# Side chains at the interface of a 90-residue minibinder

The target is a polyhydroxyalkanoic acid system protein from Pseudomonadota.

Target sequence: MSNIHINYPMPCSLEQSKEVIQELLNDLAEKYYIHHHAIGENHYQLKGSGIKGEVKLDHQELIVTAQLNLMMMAFKPIIEKEIHNQLDKSFAHLS

Starting binder: DSGLSREEMKRILRQFKEAVRRAKENGSAEEYINSLIRILRQSGSEEIRKDAEGKKSFFDLMRRQRDDPDLFDIIEADLDAYEEALEAED

Backbone model:
């Protein structure tokens, strides 16, 4: 059961998609201490205090899911918006 | 994951919902954030208190988004859904 579910279109090359994914993962780790590890090709588990999730690329669509504990539910919409903003920034810099 | 009983979780959840209601009346994301910090620090659970002190980055993020007119309605809906899930486990 996911509290966060984001589908973000990635109409770009696989290599560009990998760059966007890595930028997202690095930002989450550096800014919010949400760490990641690979569990498959372009498929990552996320883990932070009160957060468990996944990031994966599927047919040119980036899928981000997460489960939040009670404390983190208070932050759910701001986390979702931040992920969208980071993806928007990373995607805008592809060229 | 908090180590709290269901009754303690329901109590904290009600306090969060009250904080949201007050923030909506006052139009103040800062009042909501201050209420969350107070509620979490007054918790009897060490895990909750440590979690609250570690959440500074998320509180700062919420402050940056405070002008979003839908923010508190979305938070309230999420808290209501969480409450419904807790009640369904009875």
């Amino acid at each position: 059961m996911s509290n966060i579910h984001i589908n973000y279109p990635m109409p770009c090359s696989l290599e560009q998609s990998k760059e966007v994914i890595q930028e997202l993962l690095n930002d989450l780790a550096e800014k919010y201490y949400i760490h990641h590890h690979a569990i498959g090709e372009n498929h990552y588990q996320l883990k932070g205090s009160g957060i468990k999730g996944e990031v994966k690329l599927d047919h040119q669509e980036l899928i981000v899911t997460a489960q939040l504990n009670l404390m983190m539910m208070a932050f759910k919409p701001i986390i979702e918006k931040e992920i969208h903003n980071q993806l928007d920034k990373s995607f805008a810099h592809l060229s | 994951d908090s180590g709290l009983s269901r009754e303690e979780m329901k109590r904290i959840l009600r306090q969060f919902k009250e904080a949201v209601r007050r923030a909506k009346e006052n139009g103040s994301a800062e009042e909501y954030i201050n209420s969350l910090i107070r509620i979490l620090r007054q918790s009897g659970s060490e895990e909750i208190r440590k979690d609250a002190e570690g959440k500074k980055s998320f509180f700062d993020l919420m402050r940056r988004q405070r002008d979003d007119p839908d923010l508190f309605d979305i938070i309230e809906a999420d808290l209501d859904a969480y409450e419904e899930a807790l009640e369904a486990e009875d």

All structures and outcomes here come from computer prediction, and none has been confirmed by experiment.

## Helix 2 and the target's F75

The binder's F59, in helix 2, rests against the target's F75. How does F59Y compare with the starting design?

Prediction: It probably matches it. Tyrosine keeps the F75 contact, so the added hydroxyl seems tolerated. The starting design remains the running best.

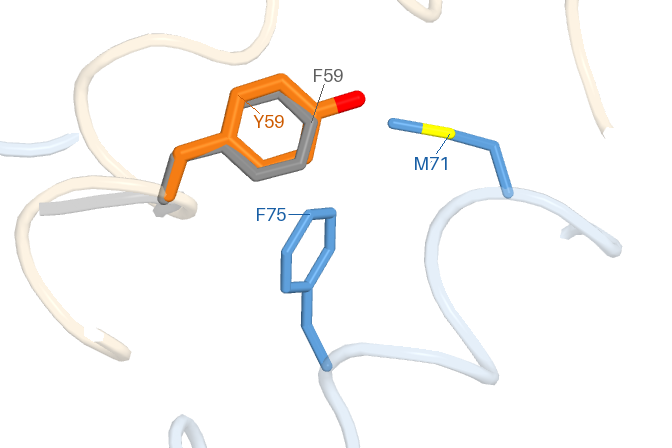
F59Y beside the target's M71 and F75, with the old side chain gray, the new one orange and target residues blue. Throughout, dashed lines are the polar contacts of just the one model drawn; a bond that most other predictions lack is treated as absent in the text.

The binder's I12 (helix 1) touches the target's L70, while M62 (helix 2) meets its F75 and I78. What should we expect from I12V+M62L?

Prediction: Likely comparable binding. Both hydrophobic replacements keep their partners, and the binder's L36 also reaches the target's F75. Neither is carried forward.

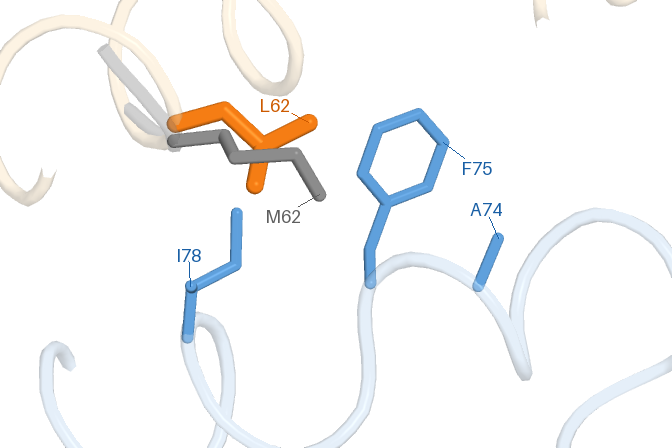
M62L with the target's A74, F75 and I78.

The binder's F16 (helix 1) touches the target's L70, and F58 (helix 2) sits among its Y32, M72, F75 and I79. Does F16L+F58A lose affinity?

Prediction: Yes, modelled affinity falls, and the mutant has no reliable placement. Alanine probably leaves a hydrophobic pocket empty, though F16L may share the blame.

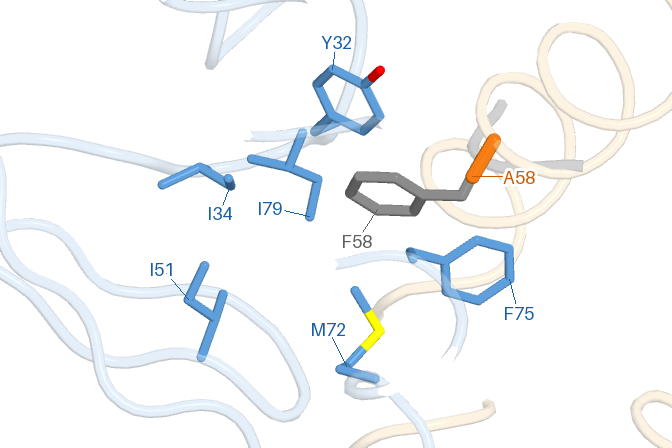
F58A among the target's Y32, M72, F75 and I79.

## Helix 3 and the loop before it

In binder helix 3, D78 lies against the target's M73 and forms a salt bridge with its K76. The binder's Y82 covers the target's L70 and M73. If we introduce D78N+Y82I, should the binder improve?

Prediction: No, expect a decline, with an uncertain binding geometry. The pair removes both a charge and an aromatic ring, and either loss could matter.

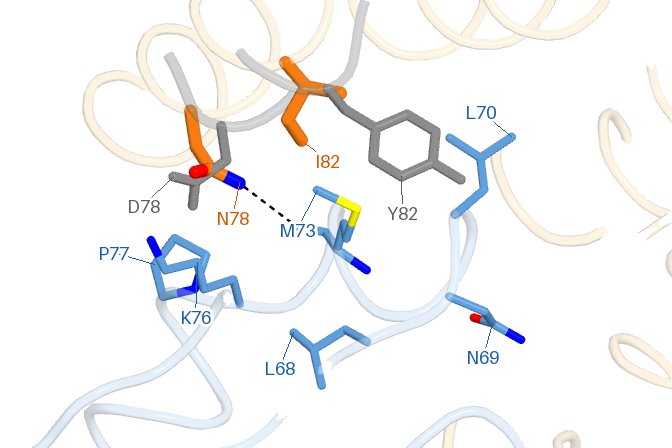
D78N+Y82I near the target's L70, M73 and K76.

What is the effect of D78Y alone, replacing the binder's salt-bridge partner for the target's K76?

Prediction: Unfavorable. Computed binding suffers, and no dependable pose emerges. A bulky, neutral ring is probably a poor substitute for a compact carboxylate beside lysine.

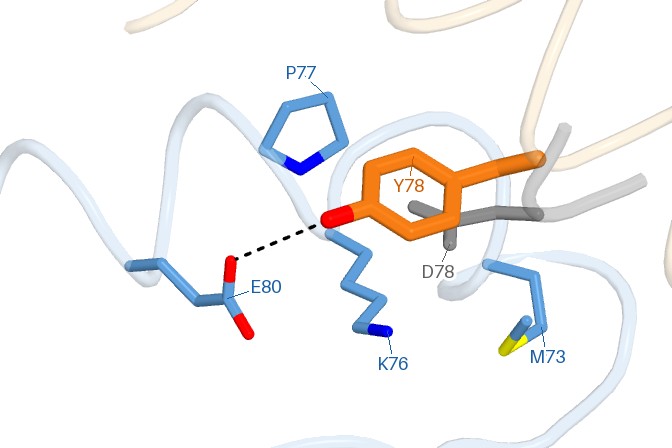
D78Y with the target's M73, K76, P77 and E80.

The binder's M62 contacts the target's F75 and I78, and I75 (helix 3) leans on its P77. How does M62A+I75L compare with the running best?

Prediction: It probably ties, so the running best stands. A62 keeps only the target's I78, while L75 touches both its P77 and A74. The binder's F16 and Y32 also reach A74, and its L36 takes up a contact with the target's F75 as K55 loses one. These gains may offset the shorter side chain.

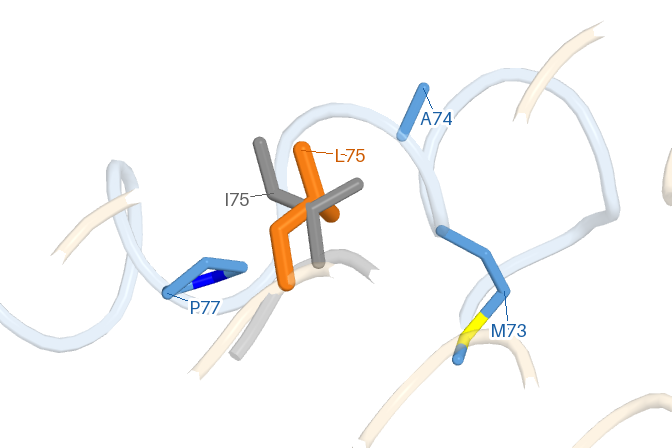
I75L beside the target's M73, A74 and P77.

The binder's F59 touches the target's F75, and its loop residue D68 pairs with the target's K81. What outcome should we expect from F59H+D68L?

Prediction: Likely impaired binding, without a trustworthy pose. Leucine cannot form the salt bridge, and histidine is more polar than the two rings accommodated at 59. Their effects cannot be separated.

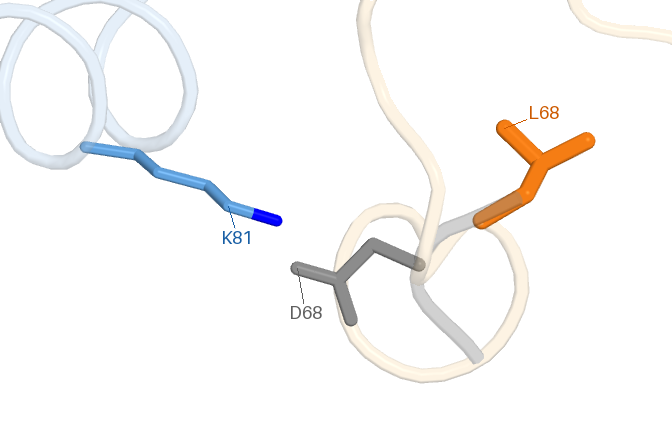
D68L near the target's K81, with the mutant overlaid on the earlier design's pose.

The binder's Y82 lies over the target's L70 and M73. Does Y82M lose affinity?

Prediction: Yes, affinity is expected to drop, and the placement becomes uncertain. Together with the isoleucine mutant, this suggests that hydrophobicity alone is insufficient and tyrosine's broad ring matters.

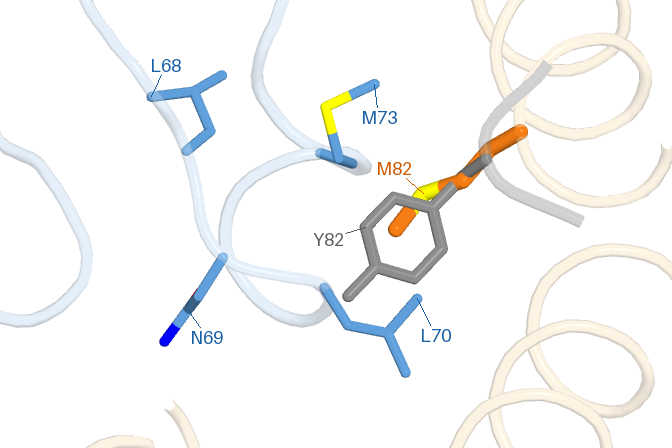
Y82M with the target's L68, N69, L70 and M73.

## Helices 1 and 2 and the target's L70 to K76

The binder's F58 fills the space between the target's Y32, M72, F75 and I79. Should F58V improve the binder?

Prediction: No, expect a decline, with no convincing pose. Valine, like alanine, may be too short for this pocket, and its branching near the backbone suits a helix poorly.

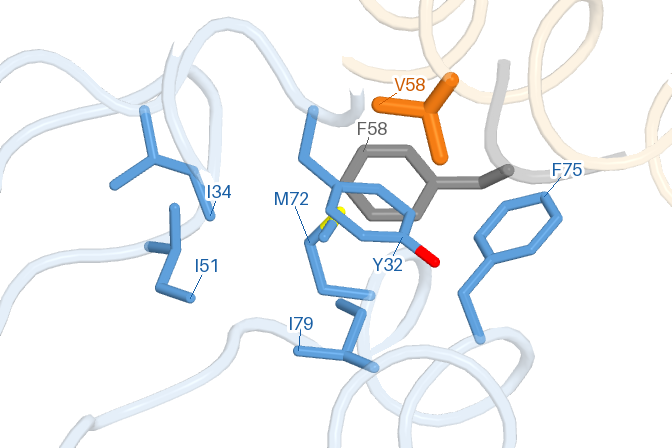
F58V among the target's Y32, M72, F75 and I79.

The binder's M9 (helix 1) only grazes the target's L70, and G44 (helix 2) makes no consistent contact. What does M9Q+G44F do to binding?

Prediction: Favorable. Modelled binding improves, and this mutant becomes the running best. Q9 settles against the target's L70, and F44 covers its L70 and M71. The binder's L40 gains the target's A74 and F75, and E47 hydrogen-bonds to its N69. Meanwhile, the binder's D51 loses its hydrogen bond to the target's S49, and K55 leaves F75. Covering hydrophobic surface with the new ring is a plausible explanation, but neither replacement is tested alone.

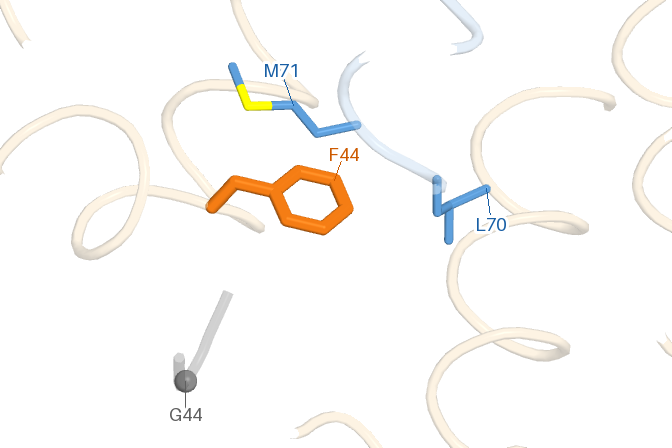
G44F at the target's L70 and M71, with the old binder overlaid on the new pose.

The binder's L40 (helix 2) now contacts the target's M71, A74 and F75, and D78 still pairs with its K76. How does L40M+D78L compare with the running best?

Prediction: It probably underperforms by a wide margin and has no reliable pose. Losing the salt bridge is a likely cause, though methionine may also disturb the fit at 40.

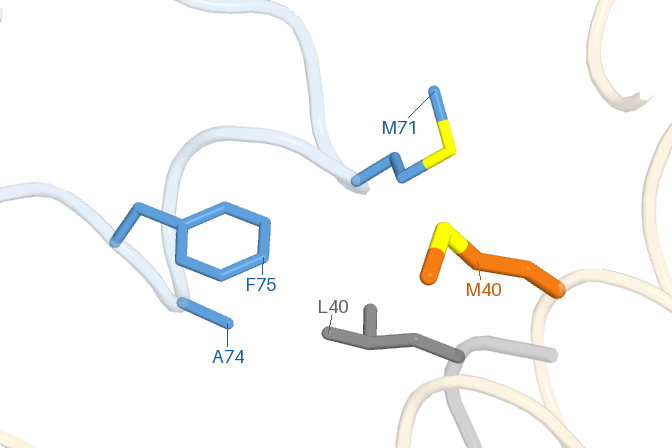
L40M with the target's M71, A74 and F75.

The binder's D51 (helix 2) rests against the target's S49, and D78 pairs with its K76. What should we expect from D51H+D78E?

Prediction: Likely severely impaired binding, with the geometry unresolved. Glutamate keeps the charge but extends it farther, so position 78 may need aspartate's exact reach. D51H could also be responsible.

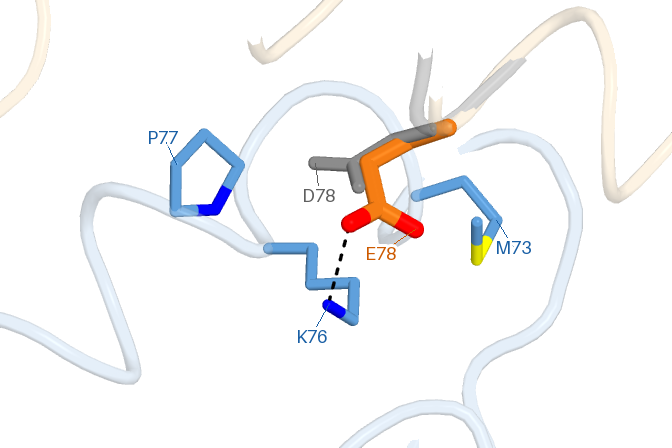
D78E beside the target's M73, K76 and P77.

The binder's I12 and F44 both touch the target's L70, and F44 also meets its M71. Does I12F+F44W lose affinity?

Prediction: Yes, computed affinity falls sharply, and no credible pose remains. Enlarging both side chains may overcrowd the space around the target's L70.

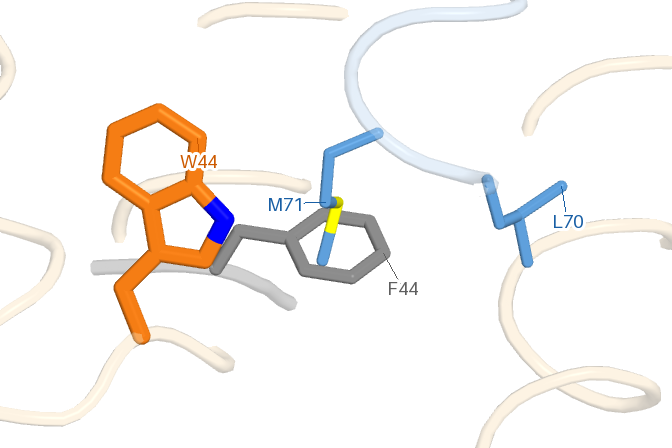
F44W near the target's L70 and M71.

## Around the target's P77, Y32 and Y33

The binder's I75 leans on the target's P77. If we introduce I75H, should the binder improve?

Prediction: No, expect a steep decline and an uncertain placement. A rigid, polar imidazole probably fits against proline's hydrocarbon ring less well than isoleucine or leucine does.

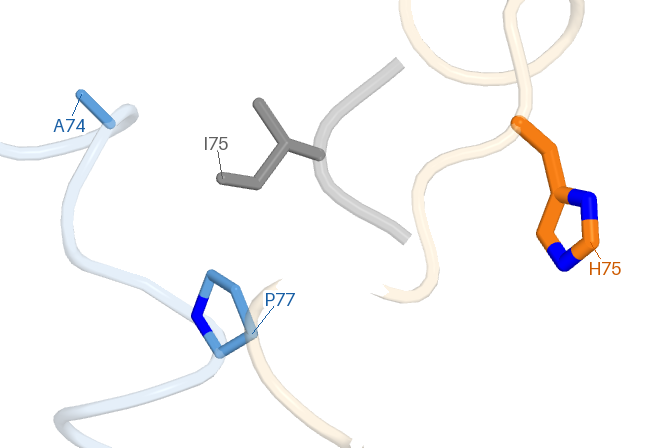
I75H by the target's A74 and P77, with the mutant overlaid on the earlier design's pose.

The binder's N-terminal D1 brushes the target's N69, while F58 contacts its Y32, I51, M72, F75 and I79. What is the effect of D1T+F58L?

Prediction: Favorable. Predicted binding improves, making this the running best. T1 only skims the target's N69 and L70, while L58 keeps all the pocket contacts except I51. The binder's L36 gains the target's F75, but L40 loses its A74, I48 loses its M71, and K55 gives up a hydrogen bond to its S49 backbone. Leucine seems to have the reach that valine and alanine lack, but the contacts do not explain the gain, and D1T may contribute.

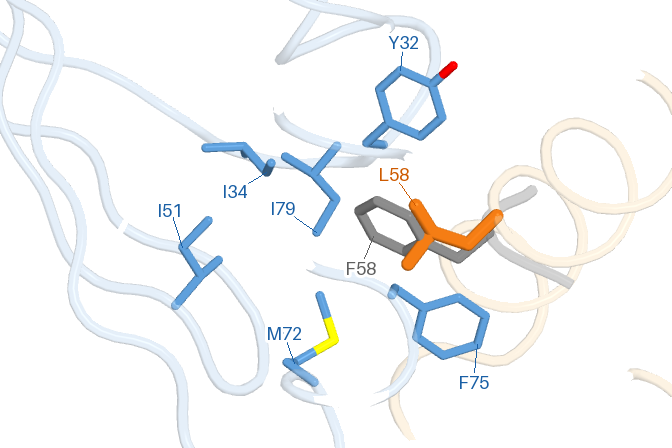
F58L among the target's Y32, I51, M72, F75 and I79.

In binder helix 2, E53 touches the target's Y33, while K55 hydrogen-bonds to its S49 and lies along M71 and M72. How does E53A+K55L compare with the running best?

Prediction: It probably outperforms it, and both replacements are kept. A53 retains the target's Y33, and L55 keeps only its M71. Despite the lost contacts, the pair may help by removing charges from a largely nonpolar surface and favoring the helix.

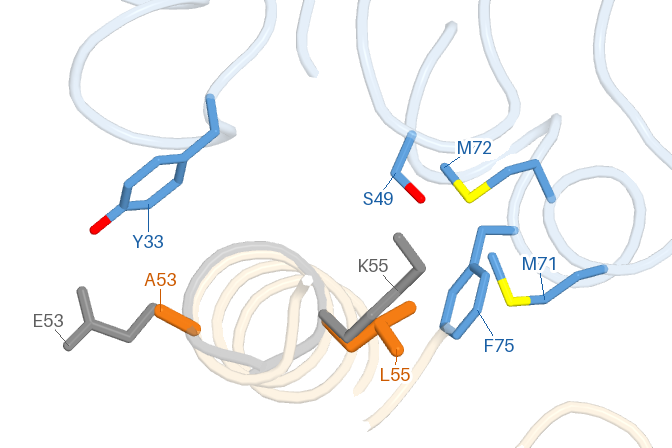
E53A+K55L with the target's Y33, S49, M71, M72 and F75.

The binder's I75 still rests on the target's P77. What should we expect from I75M?

Prediction: Likely improved binding, so this becomes the running best. M75 keeps the P77 contact, and the binder's L55 now reaches the target's F75. Methionine is nonpolar and flexible, which may let the helices seat more comfortably.

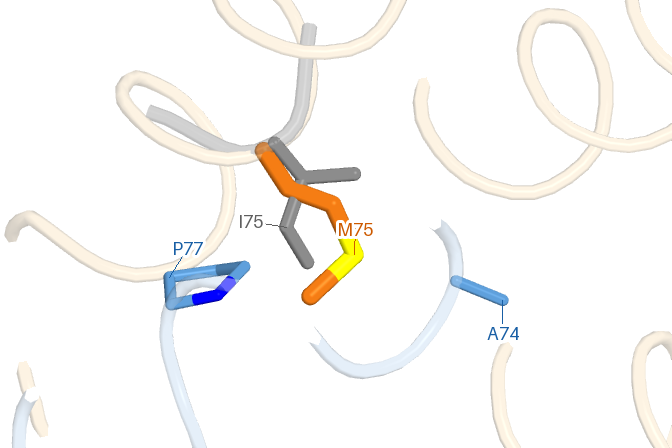
I75M beside the target's A74 and P77.

## What the predictions favor for this target

The overall best design carries D1T+M9Q+G44F+E53A+K55L+F58L+I75M. It has a confidently modelled interface and is predicted to bind far better than the start.

Final binder: TSGLSREEQKRILRQFKEAVRRAKENGSAEEYINSLIRILRQSFSEEIRKDAAGLKSLFDLMRRQRDDPDLFDIMEADLDAYEEALEAED

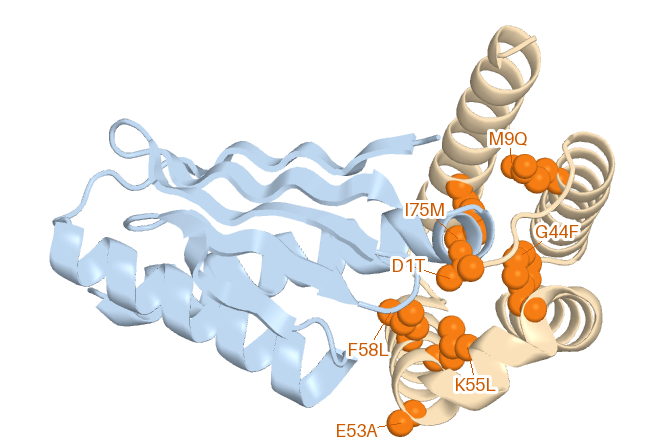
The final complex, with the target pale blue, the binder pale orange and side chains that differ from the start as orange spheres.

The predictions favor close hydrophobic coverage of the target's L70 to I79 stretch. Binder F44, introduced with Q9, covers the target's L70 and M71, with I12, F16 and Y82 also gathered around L70. Position 82 prefers tyrosine to methionine.

Around the target's F75, the binder offers L36, L40, L55, L58, F59 and M62. Position 58 appears to need the reach of leucine or phenylalanine, while 59 accepts tyrosine and 62 seems fairly forgiving. Against the target's P77, binder position 75 favors a nonpolar side chain, with methionine the best tried.

Two binder aspartates complete the interface: D78 for the target's K76 and, with less direct evidence, D68 for its K81. Every mutant that replaces either is predicted to bind worse. The predictions also argue against short side chains at binder position 58, histidine at 75, and enlarging 12 and 44 together.